Target, a type II toxin-antitoxin system VapC family toxin from an Actinomycetes bacterium: MRLLLDTHVAIWFFEDPGLLTNEAREVVEDSANVSYLSAASVWEWALKQALGRISTPTELDAGAVRAGFEELPVTWAHGRAAAALPALHGDPFDRILVAQATLEDLVLLTRDRRVAQYPIATMLA

Starting binder, a nanobody: QVQLVESGGGLVQAGGSLRLSCAASGFPDNNYHGYWYRQAPGKEREWVAAIMRRSGFTRYADSVKGRFTISRDNAKNTVYLQMNSLKPEDTAVYYCNVGYIDSDRYLTYYWGQGTQVTVSA

Here is the predicted structure of the unmutated complex.
Amino acid sequence: MRLLLDTHVAIWFFEDPGLLTNEAREVVEDSANVSYLSAASVWEWALKQALGRISTPTELDAGAVRAGFEELPVTWAHGRAAAALPALHGDPFDRILVAQATLEDLVLLTRDRRVAQYPIATMLA
Amino acid sequence: QVQLVESGGGLVQAGGSLRLSCAASGFPDNNYHGYWYRQAPGKEREWVAAIMRRSGFTRYADSVKGRFTISRDNAKNTVYLQMNSLKPEDTAVYYCNVGYIDSDRYLTYYWGQGTQVTVSA
């Protein structure tokens, strides 16, 4: 499987994988699978740190490198696809992740019920 | 011209089964995610099932999980919905939907006209 971890799922995996469901943890840890971290998630996390809204020192991109995750850049196609989604709800960061999962054929790991309402491949994390 | 045509709807008794088909035509290839939605009288259209274009990963709404199966046949350019253990609550117009990704990576959603499914007690 080709996996995309949403921002909080990635943090939980780097900080304490026990916070994930057994299914989500097992698929991320399986070396046959490829896990991606979006540049949009790095931006979201870094912004929240800069605003003083997050106390953990975790650098999301550094965690991804240590875990062997692939970088997923945000492209123009991802921007266009985010606008084409059937519903214009939710956080812009979430919309980009959904668009990336759609265009790049990724299974989006999330716990957010609003994100899971999109008709894409999701897994409860 | 892109066209989605649903078929296989009808009247069935509770506990019965139906298989819906969505014939997709006018696409240059099979680069689309497949979806089924349904709309009951007086209610909003709701998502039912999804199948991803390359992985074949499937996902279902909680209300149909374990009873419905989405599948696709790329040779026939067709998306299916096998509906088992039908309940009166499943009565709705069922819509095929695809998210097509063209060679320029533009994503466009297309809708069928719908097929009626009626489940009698």

The site spanned the target's helical residues around R80–A84 and T102–E104, the loops holding D105 and P119, and strand residues V107 and A121. All structures and binding outcomes here were computed, not measured. Numbering is sequential along each chain, not an antibody scheme.

R53H was predicted to disfavor binding relative to the starting design. In CDR2, R53 had formed a salt bridge with target D105 and a hydrogen bond to the backbone of target L103. Histidine, shorter and mostly neutral, probably could not do both, though the variant had no reliable pose.

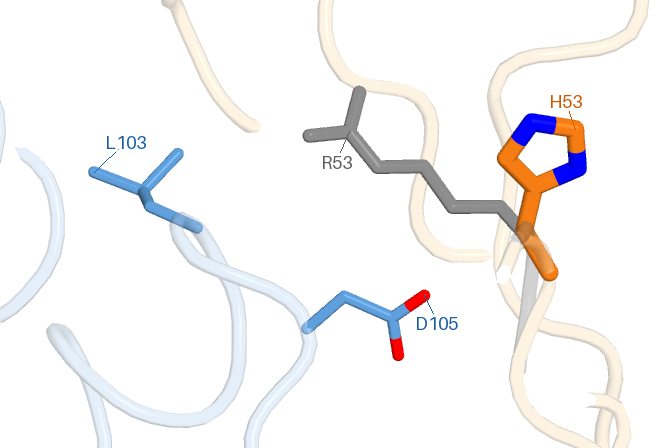
R53H near target L103 and D105, with the old side chain gray, the new one orange and target residues blue. These views use one predicted model apiece and draw its polar contacts as dashes; the discussion ignores those that don't recur across predictions.

With R105K, the predicted interaction suffered. This CDR3 arginine had paired with target E104. Lysine kept the charge but offered fewer hydrogen-bond donors, and its placement was uncertain.

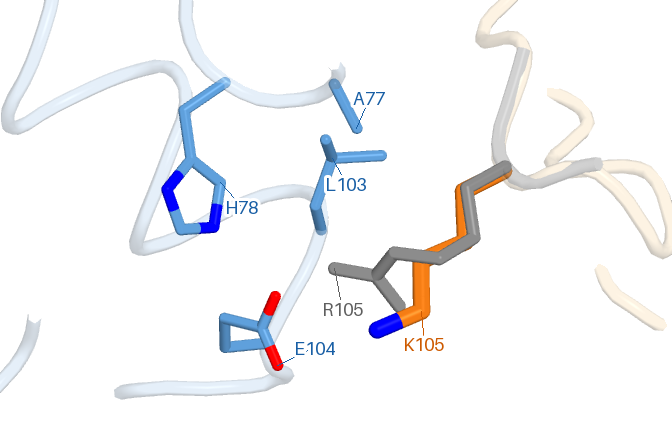
R105K near target A77, H78, L103 and E104.

L107K fell far short of the starting design in predicted binding and could not be placed reliably. CDR3's L107 had rested against target A81 and T102, a small, uncharged patch where burying a charge would probably be costly.

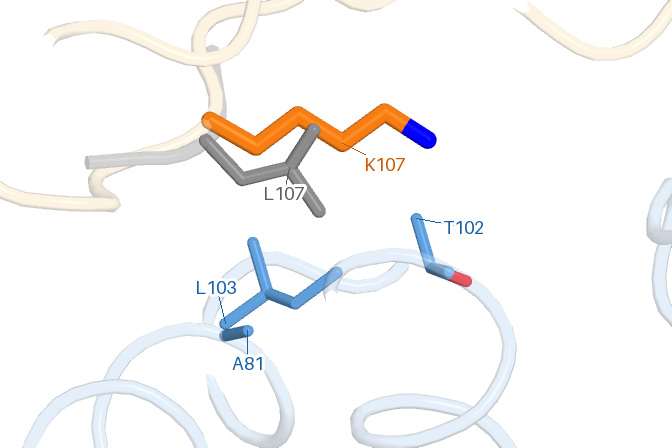
L107K, laid onto the earlier design's pose, near target A81, T102 and L103.

I101L tended to worsen predicted binding. I101, in CDR3, had lain against target L103. Leucine is similarly hydrophobic but branches farther out, so shape may have mattered, though the pose was too uncertain to tell.

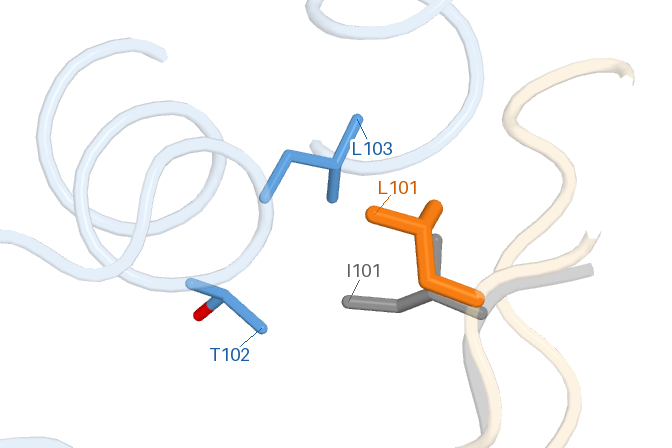
I101L near target T102 and L103.

With Y109P, the complex was expected to form far less readily, and no dependable pose emerged. This CDR3 tyrosine had covered target A84 and P86. Proline removed that broad surface and may also have distorted the loop.

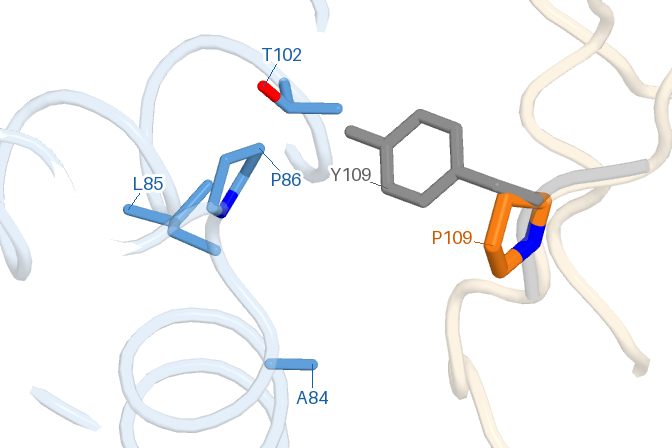
Y109P near target A84, L85, P86 and T102.

R54L was predicted to bind about as well as the starting design, which was retained. Leucine gave up this CDR2 arginine's salt bridge to target D105 but still touched it and hydrogen-bonded to it through the backbone. Binder R53 lost its bridge too, while binder S55 gained a backbone hydrogen bond to D105 and binder M52 shifted from target I120 to D105 and L106. These gains may have offset the losses.

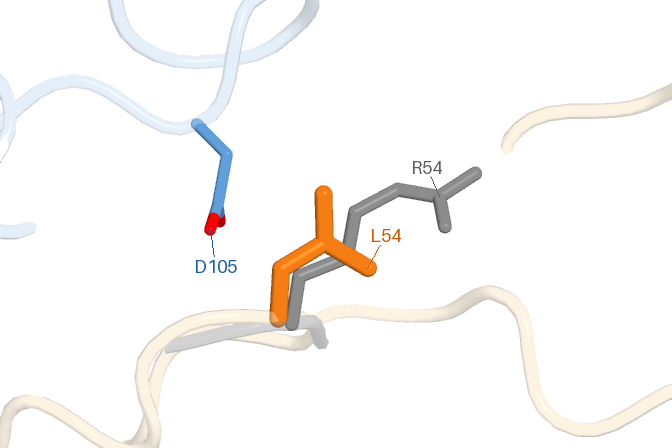
R54L beside target D105.

R105Y disfavored binding in the prediction and left the pose unresolved. A neutral ring could not replace the arginine's salt bridge to target E104.

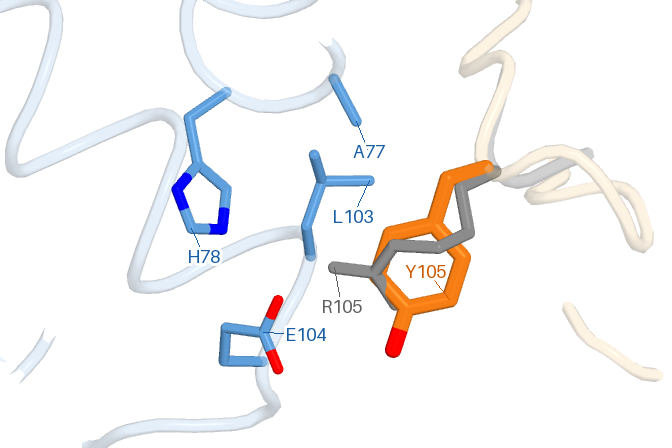
R105Y near target A77, H78, L103 and E104.

The modelled interaction was essentially unaffected by R59Y, which was not kept. In CDR2, R59 had hydrogen-bonded to target T122 and the backbone of target A116, Y118 and I120. Tyrosine instead lay against target V107 and A121, which binder F57 ceased to touch. Binder Y35 gained target I120, and binder M52 exchanged it for target D105. The arginine's extensive network thus appeared replaceable.

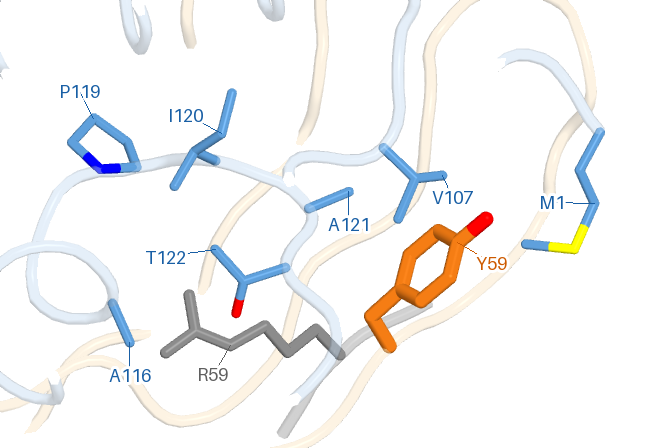
R59Y near target V107, A116, I120, A121 and T122.

R53V/L107T greatly underperformed the starting design in predicted binding, with no trustworthy pose. Valine could not supply binder R53's polar bonds to target L103 and D105, and threonine offered less nonpolar surface to target A81 and T102. Either edit, or both, could have been responsible.

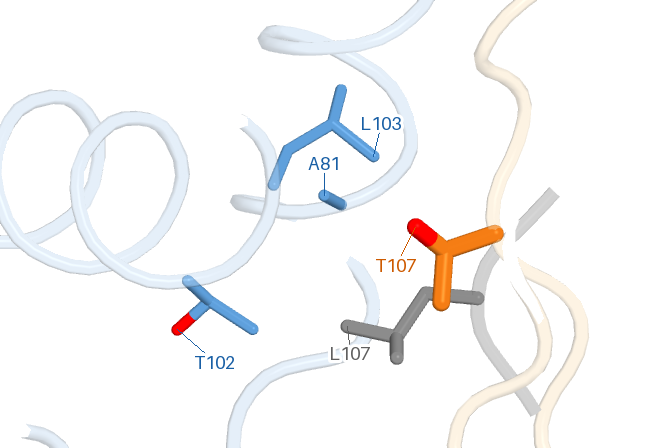
L107T near target A81, T102 and L103.

R54Y/R105S sharply worsened predicted binding and also gave an uncertain pose. It removed the charges facing target D105 and E104. Earlier variants suggested that binder position 105 was the more sensitive, but neither substitution was tested alone.

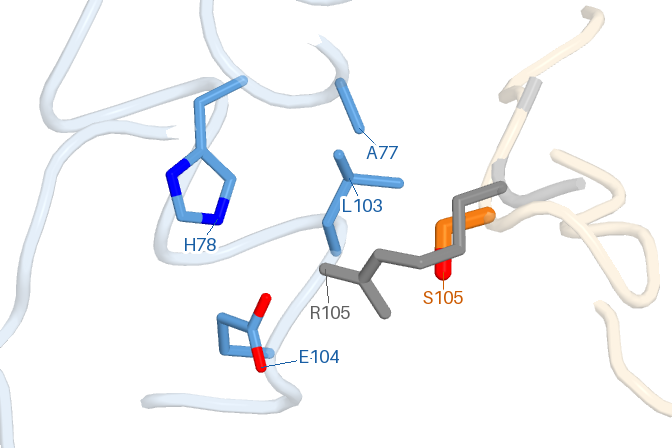
R105S near target A77, H78, L103 and E104.

With R59E, the complex was expected to form more readily, and this became the best design so far. Glutamate lost the arginine's hydrogen bonds and only grazed target T122 and M123. Binder Y35 gained target I120, while binder M52 moved from I120 to target D105 and L106. Neighbors may have settled better around the shorter side chain, but R59Y had produced similar shifts without a gain, so the contacts did not fully explain the result.

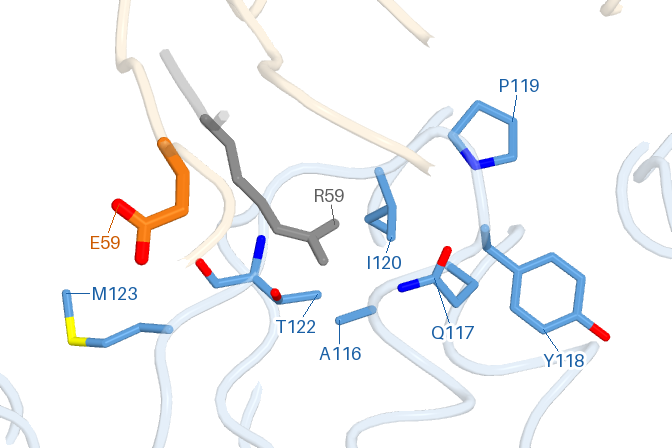
R59E near target A116, Y118, I120, T122 and M123.

R105K, now added to R59E, was predicted to bind worse than the best design so far. This time lysine visibly kept the salt bridge to target E104. Charge alone therefore seemed insufficient, and arginine's reach or flat guanidinium group may have mattered.

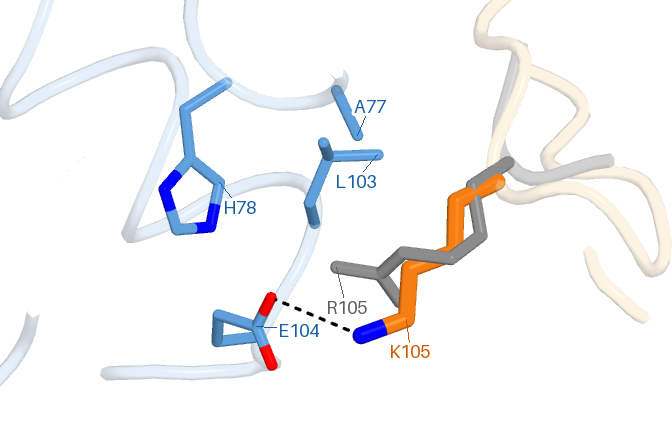
R105K near target A77, H78, L103 and E104.

F57Y/S103D favored binding in the prediction, and both edits joined R59E in the best design so far. In CDR2, tyrosine kept phenylalanine's contacts with target M1, V107 and A121. Binder position 103, in CDR3, made no lasting contact before or after. Binder Y37 gained packing against target P119 and binder A50 against target A121, although binder E59 came near the like-charged target E23. The improvement could not be assigned to either edit.

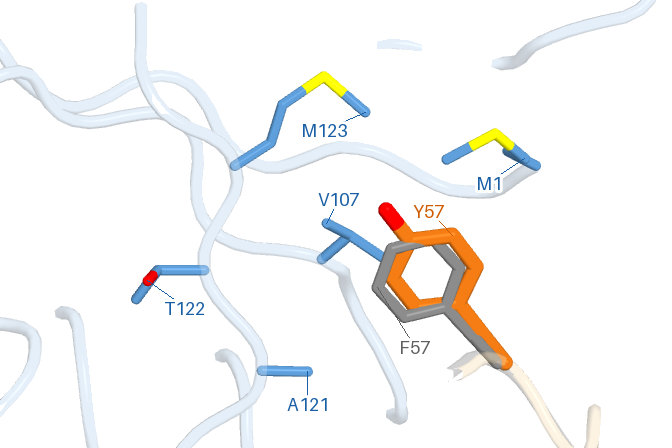
F57Y near target M1, V107, A121, T122 and M123.

The predicted interaction suffered badly with Y35P, which had no reliable pose. CDR1's Y35 had hydrogen-bonded to the backbone of target P119 and pressed against P119 and I120. Proline lacked both the hydroxyl and the reach, and may have disturbed the binder's strand.

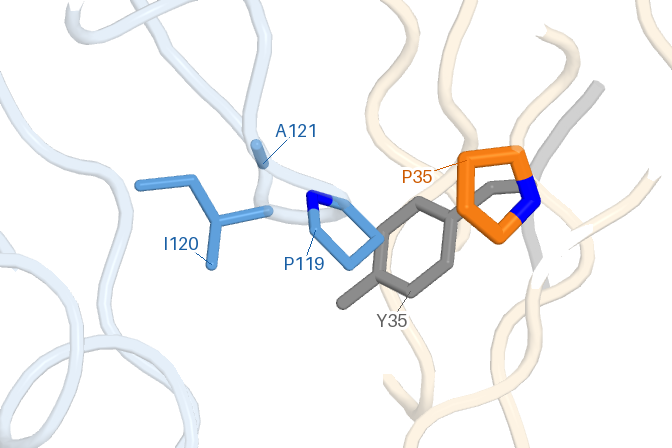
Y35P near target P119, I120 and A121.

Y57N fell far below the best design so far in predicted binding. Where the ring had covered target M1, V107 and A121, asparagine merely brushed V107. Binder Y35, A50 and M52 also lost contact with target I120, A121 and D105, respectively. This nonpolar patch seemed to need a large side chain, which may also have steadied its neighbors.

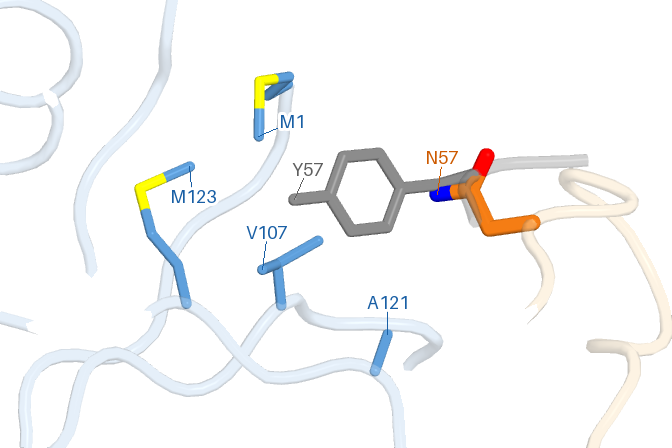
Y57N near target M1, V107, A121 and M123.

N97L improved predicted binding over the best design so far and was kept. At the base of CDR3, asparagine had scarcely reached target P119, whereas leucine packed against it. A nonpolar side chain probably suited the proline ring better than an amide did.

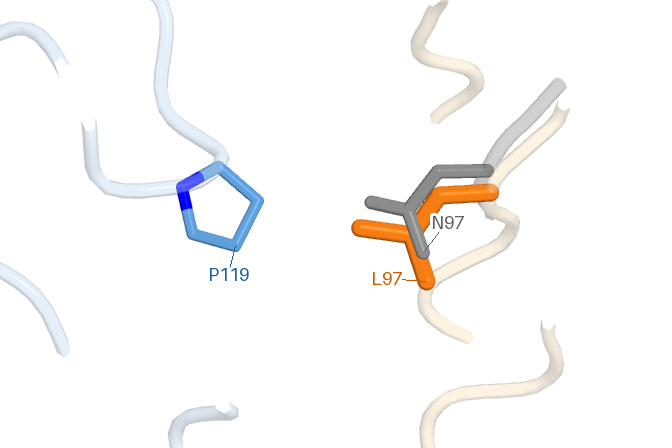
N97L beside target P119.

The best design overall carried F57Y/R59E/N97L/S103D and was predicted to bind far better than the start, with a confidently modelled interface.

Final binder: QVQLVESGGGLVQAGGSLRLSCAASGFPDNNYHGYWYRQAPGKEREWVAAIMRRSGYTEYADSVKGRFTISRDNAKNTVYLQMNSLKPEDTAVYYCLVGYIDDDRYLTYYWGQGTQVTVSA

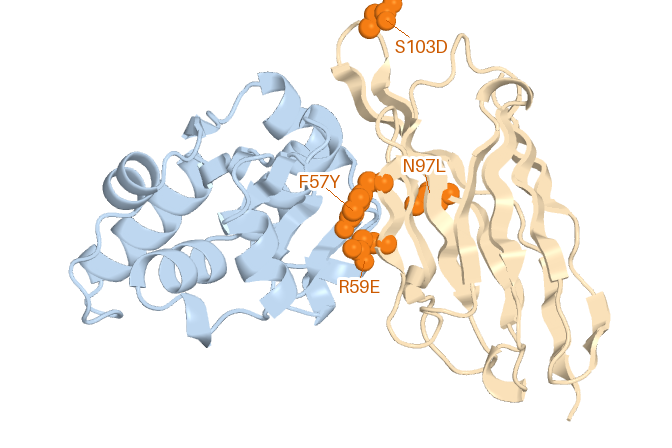
The final complex, with the target pale blue, the binder pale orange and side chains differing from the start as orange spheres.

The predictions favored nonpolar cover for target P119, supplied by binder Y35, L97 and Y109, with Y35 also bonding to its backbone. They favored an aromatic ring at binder 57 over target M1, V107 and A121, leucine at binder 107 against target A81 and T102, and isoleucine at binder 101 against target L103. Opposite target E104 and D105, they favored arginine at binder 105 and 53, respectively. Binder 54 tolerated leucine, and binder 59 did best with glutamate, for unclear reasons.

The final model also placed binder H33 against the backbone of target T102, binder Y37 and W47 against target Q117, binder D104 and Y106 against target R80, and binder D62 in a salt bridge with target R113, though none of these binder positions was varied. The predictions argued against proline at binder 35 or 109, a small polar residue at 57, lysine at 107, and even the conservative edits R105K and I101L.